How do you grip a protein surface where greasy side chains sit right beside charged ones? This site on a RICIN domain-containing protein from Betaproteobacteria is mostly strand, with isoleucines and valine to cover, acids and lysines to accommodate, and backbone available for hydrogen bonds. Our binder is a nanobody. Every structure and every effect on binding here comes from computation, not experiment.

The target: MNRIRKPFIAALITLASATAMADTFQTRWEEVTEPLTVNGNSQFTIEDTGEGFIRIKEKFSNNYLNIETGSLKSTNITPGWHSAQWKVIQTGDGWIRLQNRWKPNQYLHVETGSAKAGPIESGWFSAQWKIIK

The starting nanobody: EVQLVESGGGLVQAGGSLRLSCAASGSTLSNYWMRWYRQAPGKQRELVASIILGFIKNYVDSVKGRFTISRDNAENTLYLQMNSLKPEDTAVYYCWDGNTFNGDDYYWGQGTQVTVSS

This is the structural model for those sequences.
């Protein structure tokens, strides 16, 4: 059922998506060298919601990082879901934190070695990120 | 208090180009989140382009490939380069500077008119 490819249309979409919009997220915690990975995906695009929040979309799918079910997942969403919207908070020294709009006590982190959203302590480098192109 | 001042608007024929500038008085423009909006007569103000953290750029579909948002830290200026202008791009263009550092503080410019004649 999902066998039809529109190569011309797909190439146009890929060119538009690939121009400065494909990003990886590198944690400040030096013991974790892999970029942010959720469901095996580490390449994302960032969408401006127009409301002071971003959405974080997988580069090659319509899945978004969200906590709608209580834990961090990358799934299809309804655009109004606050659980899929994140506030960018600067640390002031070149790193950012990503705070969930729905549950503002939850931040994106890798403190346990894998990607999660949850409460953090201010000193956690695992919750501090740079976005790399 | 920060005041944003847009410039570079004017009358241009379809197919032409303009570069809008936005500068702050009394402060430094944020490098966190900046946007251009536009408002045509009788219409709601709409997002045109945004730049986050100085390099993450987003555009509304109708201007992709024609408009480029950029930020010059040395000149403390936000730009919107507008190429291949169409009559439907006619609007007052506003810059917006958002402070995302734990607050909802943001600043609007006064606007600059862009008129594209056919």
């Amino acid at each position: 059922m999902n066998r039809i490819r529109k190569p011309f249309i797909a190439a146009l979409i890929t060119l538009a998506s690939a121009t400065a919009m494909a990003d990886t997220f590198q944690t400040r915690w030096e013991e974790v060298t892999e970029p942010l990975t959720v469901n095996g995906n580490s390449q994302f695009t960032i969408e401006d919601t127009g409301e002071g929040f971003i959405r974080i979309k997988e580069k090659f799918s319509n899945n978004y990082l969200n906590i709608e079910t209580g834990s961090l997942k990358s799934t299809n969403i309804t655009p109004g879901w606050h659980s899929a919207q994140w506030k960018v908070i600067q640390t002031g020294d070149g790193w950012i934190r990503l705070q969930n709009r729905w549950k503002p006590n939850q931040y994106l982190h890798v403190e346990t070695g894998s990607a999660k959203a949850g409460p953090i302590e201010s000193g956690w480098f695992s919750a501090q990120w740079k976005i790399i192109k | 208090e920060v005041q944003l001042v847009e410039s570079g608007g004017g009358l241009v024929q379809a197919g032409g180009s303009l570069r809008l500038s936005c500068a702050a008085s009394g402060s430094t423009l944020s490098n966190y989140w900046m946007r251009w909006y536009r408002q045509a007569p009788g219409k709601q103000r709409e997002l045109v382009a945004s730049i986050i953290l100085g390099f993450i750029k987003n555009y509304v579909d109708s201007v992709k490939g024609r408009f480029t948002i950029s930020r010059d830290n040395a000149e403390n200026t936000l730009y919107l380069q507008m190429n291949s202008l169409k009559p439907e791009d006619t609007a007052v263009y506003y810059c917006w500077d958002g402070n995302t550092f734990n607050g909802d503080d943001y600043y609007w410019g006064q606007g600059t008119q862009v008129t594209v004649s056919s």

Numbering runs sequentially along each chain, with no antibody scheme. At the outset, the binder's W33, R35, S50 and N58 gather around the target's D48, while CDR3 reaches toward the target's K87 and V88.

The first mutant combines S50W and F55L in CDR2. S50 hydrogen-bonds to the target's D48, and F55 rests against its I131 and K133. With both substitutions, the modelled complex seems more loosely bound. No reliable pose emerges. Tryptophan may be too bulky for the serine's place, but the two effects can't be separated. The starting design remains the running best.

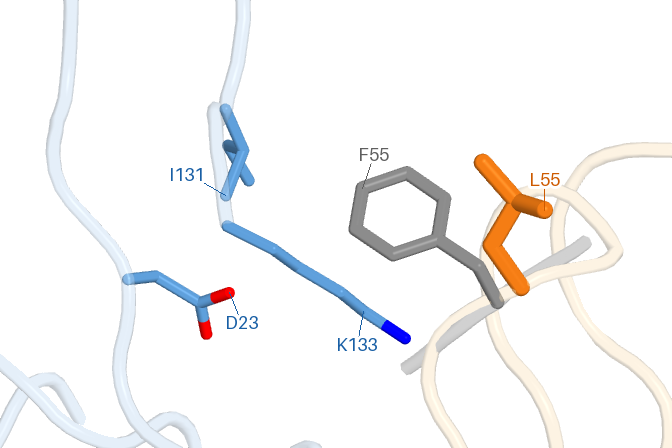
F55L overlaid on the earlier pose near D23, I131 and K133, with the old side chain gray, the new one orange and target residues blue. The close-ups each come from a single predicted structure, whose polar contacts are dashed; only those that persist from model to model count as bonds in the text.

F55V changes only the ring that meets the target's I131 and K133. It appears detrimental to predicted binding and is dropped. The binding pose is again uncertain; perhaps valine gives up the ring's reach and offers nothing in return.

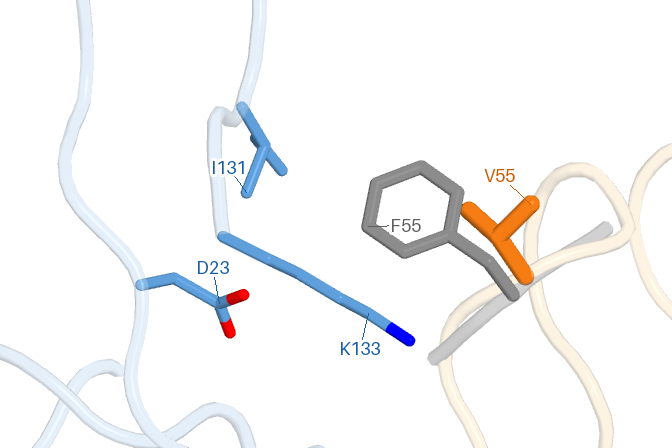
F55V overlaid on the earlier pose, near the target's D23, I131 and K133.

Next, F55D replaces the same ring, alongside F101S in CDR3, where the phenylalanine only grazes the target's Q90. For this variant, predicted binding probably improves, and it becomes the running best. D55 keeps contact with K133 but leaves I131, while S101 brushes V88, I89 and Q90. The binder's R35 loses its hydrogen bond to the target's G50 backbone. An acid near a lysine could offer something valine cannot, though either substitution might supply the gain.

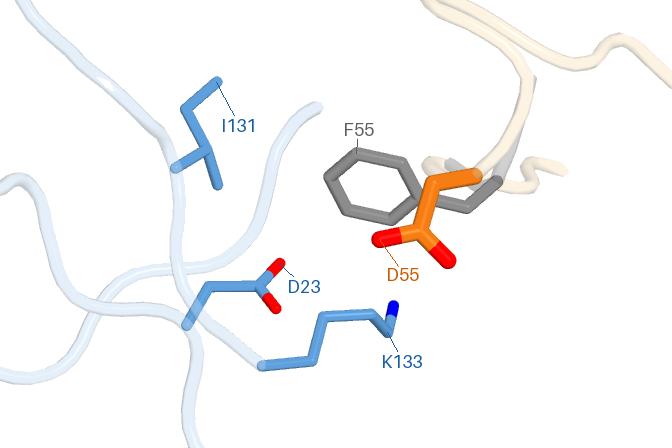
F55D beside the target's D23, I131 and K133.

N58Y arrives with S101D. N58 hydrogen-bonds to the backbone of the target's I46 and D48, and S101 has only those glancing contacts. In this model, the pair appears to leave the binder better at binding the target, so both carry forward. Y58 lies against E47 and D48 without the asparagine's hydrogen bonds, and D101 has no consistent partner. The binder's framework residue L47 now meets D48, while R35 loses a bond to the target's E51 backbone. A broad ring may cover this stretch well, but its contribution isn't isolated.

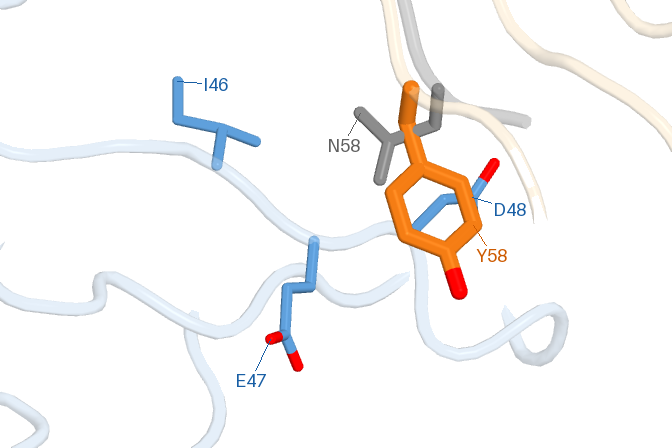
N58Y alongside the target's I46, E47 and D48.

S50R and Y58E replace the serine bonded to the target's D48 and the tyrosine covering E47 and D48. With these substitutions, the modelled complex seems much more loosely bound, and both are discarded. The model can't place the binder reliably. Glutamate would face two acids and arginine may be crowded, so either could be responsible.

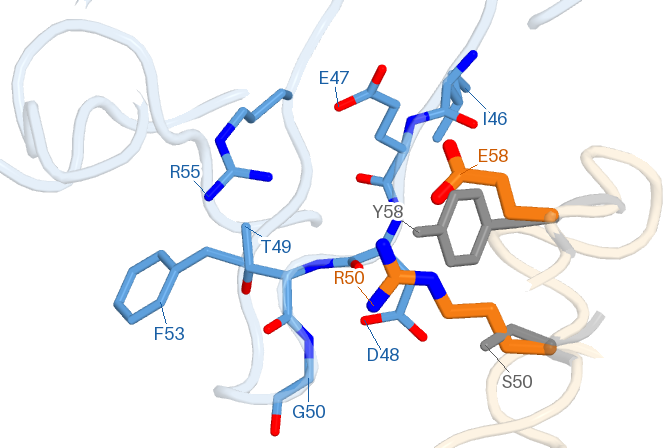
Y58E and S50R overlaid on the earlier pose, around the target's I46, E47, D48 and G50.

The next mutant pairs W33I with K57W. W33, in CDR1, hydrogen-bonds to the target's D48 and spreads over G52, F53 and I54; K57 just skims K133. The combination appears strongly detrimental to predicted binding and is set aside. No dependable pose remains. Isoleucine has neither the indole's hydrogen-bond donor nor its broad face, a plausible cause, though K57W may contribute.

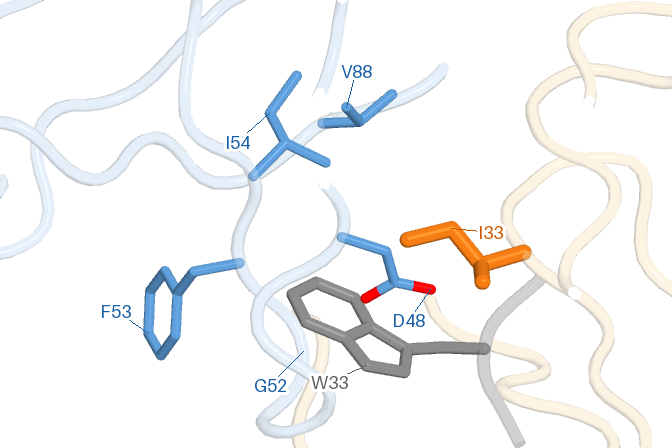
W33I among the target's D48, G52, F53, I54 and V88.

Y32E swaps out a CDR1 tyrosine that, in the running best, hydrogen-bonds to the target's V88 backbone and leans on V88 and Q90. For this variant, predicted binding probably deteriorates sharply, so tyrosine stays. E32 makes no lasting contact, which suggests that the ring and its hydrogen bond are hard to replace.

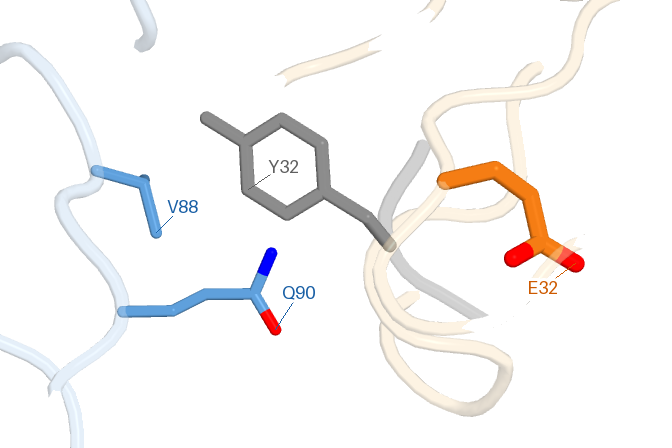
Y32E near the target's V88 and Q90.

I52H alters a CDR2 residue that only lightly meets the target's I46 and I54. In this model, it appears to leave the binder far worse at binding the target, and it is not kept. The pose becomes uncertain. Such faint contacts don't explain so large an effect; a polar ring may suit these isoleucines poorly, or I52 may support its own loop.

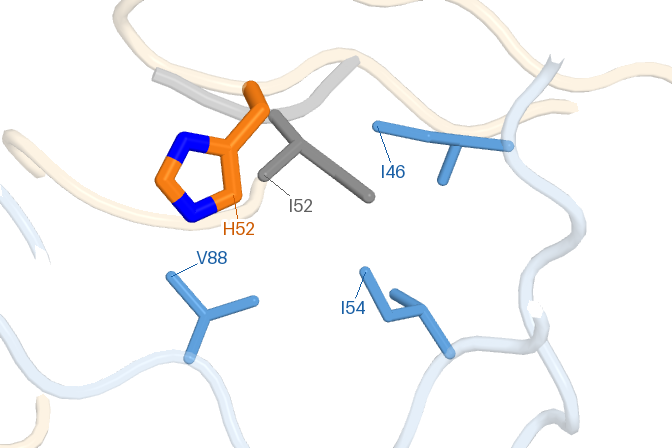
I52H overlaid on the earlier pose, near the target's I46, I54 and V88.

K57R exchanges one positive side chain for another at the fringe of the target's K133. With K57R, the modelled complex seems about as tightly bound, and the running best is unchanged. Arginine sits close to the like-charged K133, so it presumably finds no better partner than lysine did.

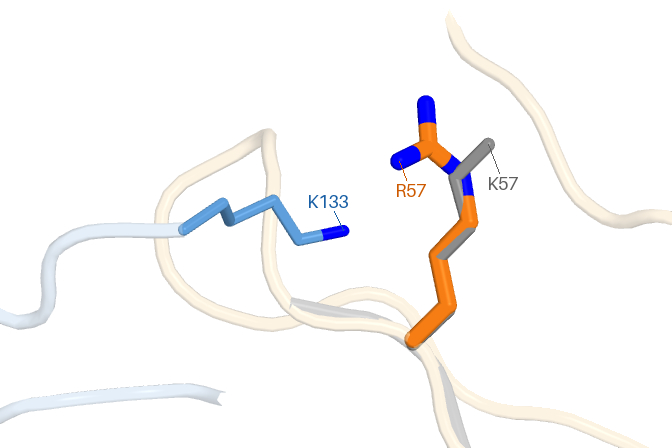
K57R next to the target's K133.

S50R now appears alone, replacing the hydroxyl that bonds to the target's D48. It appears strongly detrimental to predicted binding and is rejected. Once more there is no trustworthy pose. Arginine against aspartate sounds attractive, but the binder's R35 already makes that salt bridge. Together with the earlier tryptophan mutant, this suggests that position 50 has little room.

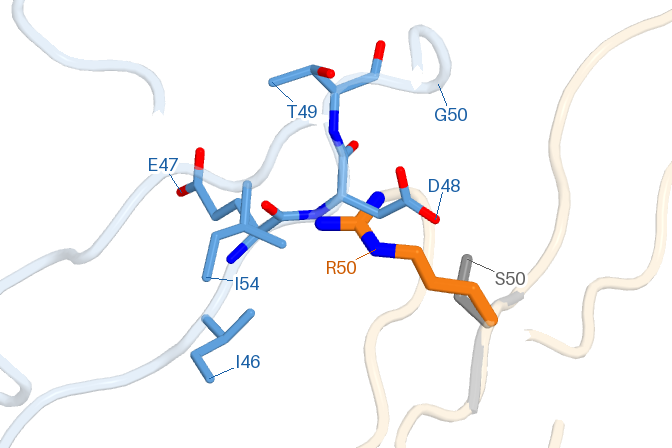
S50R overlaid on the earlier pose, around the target's I46, E47, D48 and I54.

G103D adds a side chain at a CDR3 glycine with no regular target contact. For the G103D variant, predicted binding probably improves, making it the running best. D103 forms a salt bridge with the target's K87. The binder's D101 also gains a hydrogen bond from its backbone to K87, and L53 settles against the target's V88. The charge pair likely helps seat the loop.

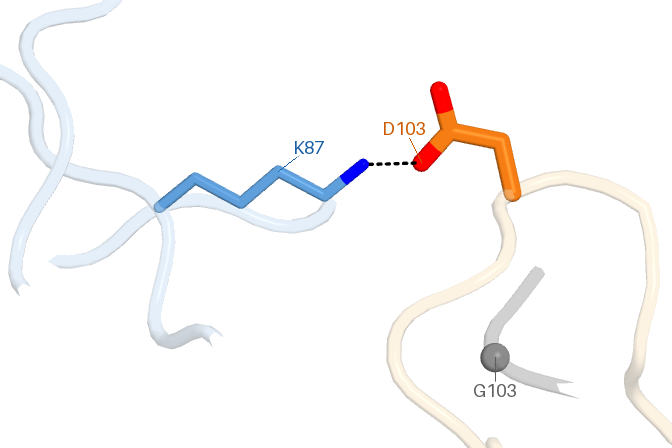
G103D and the target's K87, with the old binder overlaid on the new pose.

N31D changes a CDR1 residue with no consistent partner on the target. In this model, it appears to leave the binder no better or worse at binding, and it isn't adopted. D31 finds no partner either, so the added charge probably has little to act on.

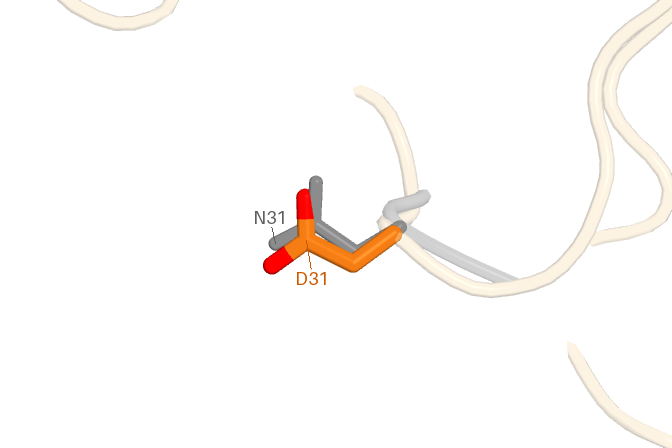
N31D, with no target residue close enough to be drawn.

Y32L and T100Y come together. Y32 holds the target's V88 and Q90, while T100 in CDR3 only brushes Q90. With this pair, the modelled complex seems far more loosely bound, and the running best stands. L32 retains Q90 but loses the V88 contact and hydrogen bond. Y100 reaches V88, yet the salt bridge from D103 to the target's K87 disappears. The new ring apparently doesn't make up for the old one, and may itself disturb CDR3.

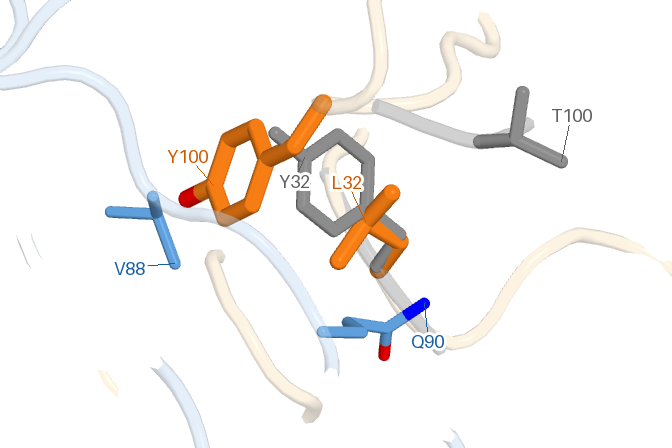
Y32L and T100Y near the target's V88 and Q90.

Another mutant joins Y32L to N31D, changing the tyrosine bonded to the target's V88 and its uninvolved neighbour. The pair appears strongly detrimental to predicted binding and is dropped. L32 touches V88 and Q90 but cannot make the hydrogen bond. The binder's W33 loses its contact with V88, and D101 lets go of K87 and I89. Since N31D alone made little difference, Y32L is the likely cause.

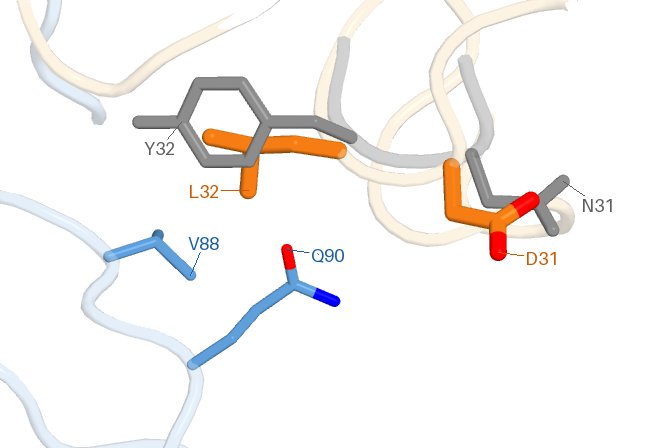
Y32L and N31D with the target's V88 and Q90, the old binder overlaid on the new pose.

Y32L with W33Y changes both CDR1 aromatics, which hydrogen-bond to the target's V88 and D48 respectively. For this variant, predicted binding probably deteriorates greatly, and neither substitution is kept. Both bonds vanish. L32 still meets V88 and Q90, but Y33 covers only D48 and I54, giving up G52, F53 and V88. The smaller ring may add to the loss, although Y32L could account for it.

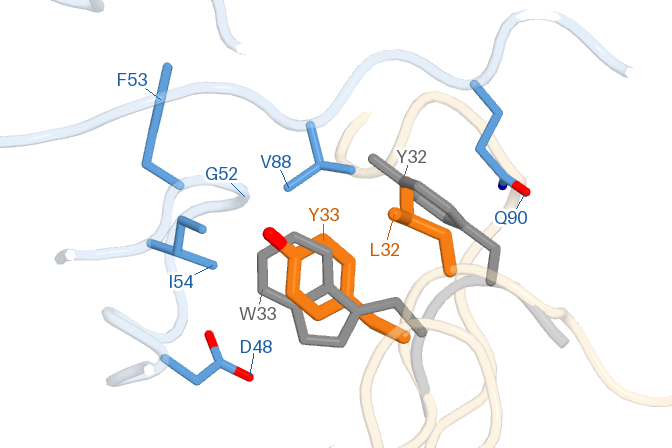
W33Y and Y32L facing the target's D48, G52, F53, I54, V88 and Q90.

The best design overall is the G103D mutant, carrying F55D, N58Y, F101D and G103D relative to the start. It is predicted to bind far better than the starting nanobody, with a confidently modelled interface.

Its sequence: EVQLVESGGGLVQAGGSLRLSCAASGSTLSNYWMRWYRQAPGKQRELVASIILGDIKYYVDSVKGRFTISRDNAENTLYLQMNSLKPEDTAVYYCWDGNTDNDDDYYWGQGTQVTVSS

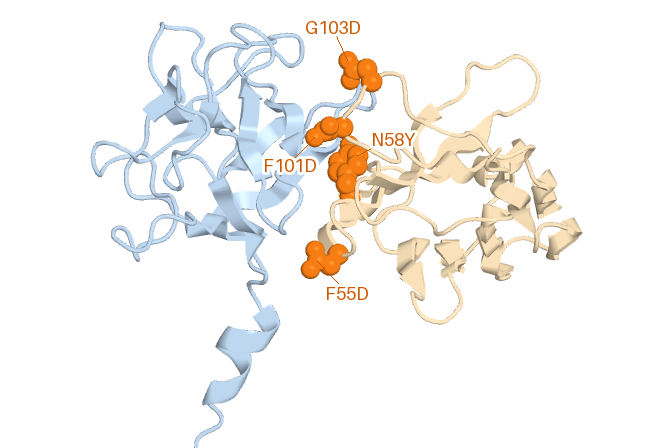
The final complex, with the target pale blue, the binder pale orange and side chains that differ from the start as orange spheres.

So what does this target want? The predictions favor surrounding its D48 with a salt bridge from the binder's R35 and hydrogen bonds from a broad W33 and a small S50. They favor tyrosine at binder position 32, where it both covers the target's V88 and bonds to its backbone. Nonpolar I52, L53 and I56 face the target's isoleucines and valine, though only I52 was tested.

Around that core, the clearest predicted gain comes from an acid at binder position 103, paired with the target's K87. D55 near K133, Y58 over E47 and D48, and D101 along K87 to Q90 also belong to the favored design, but each arrived with another substitution. The predictions argue against bulk at binder position 50, histidine at 52, valine at 55 and losing the tyrosine at 32, and more tentatively against shrinking W33 or placing an acid at 58.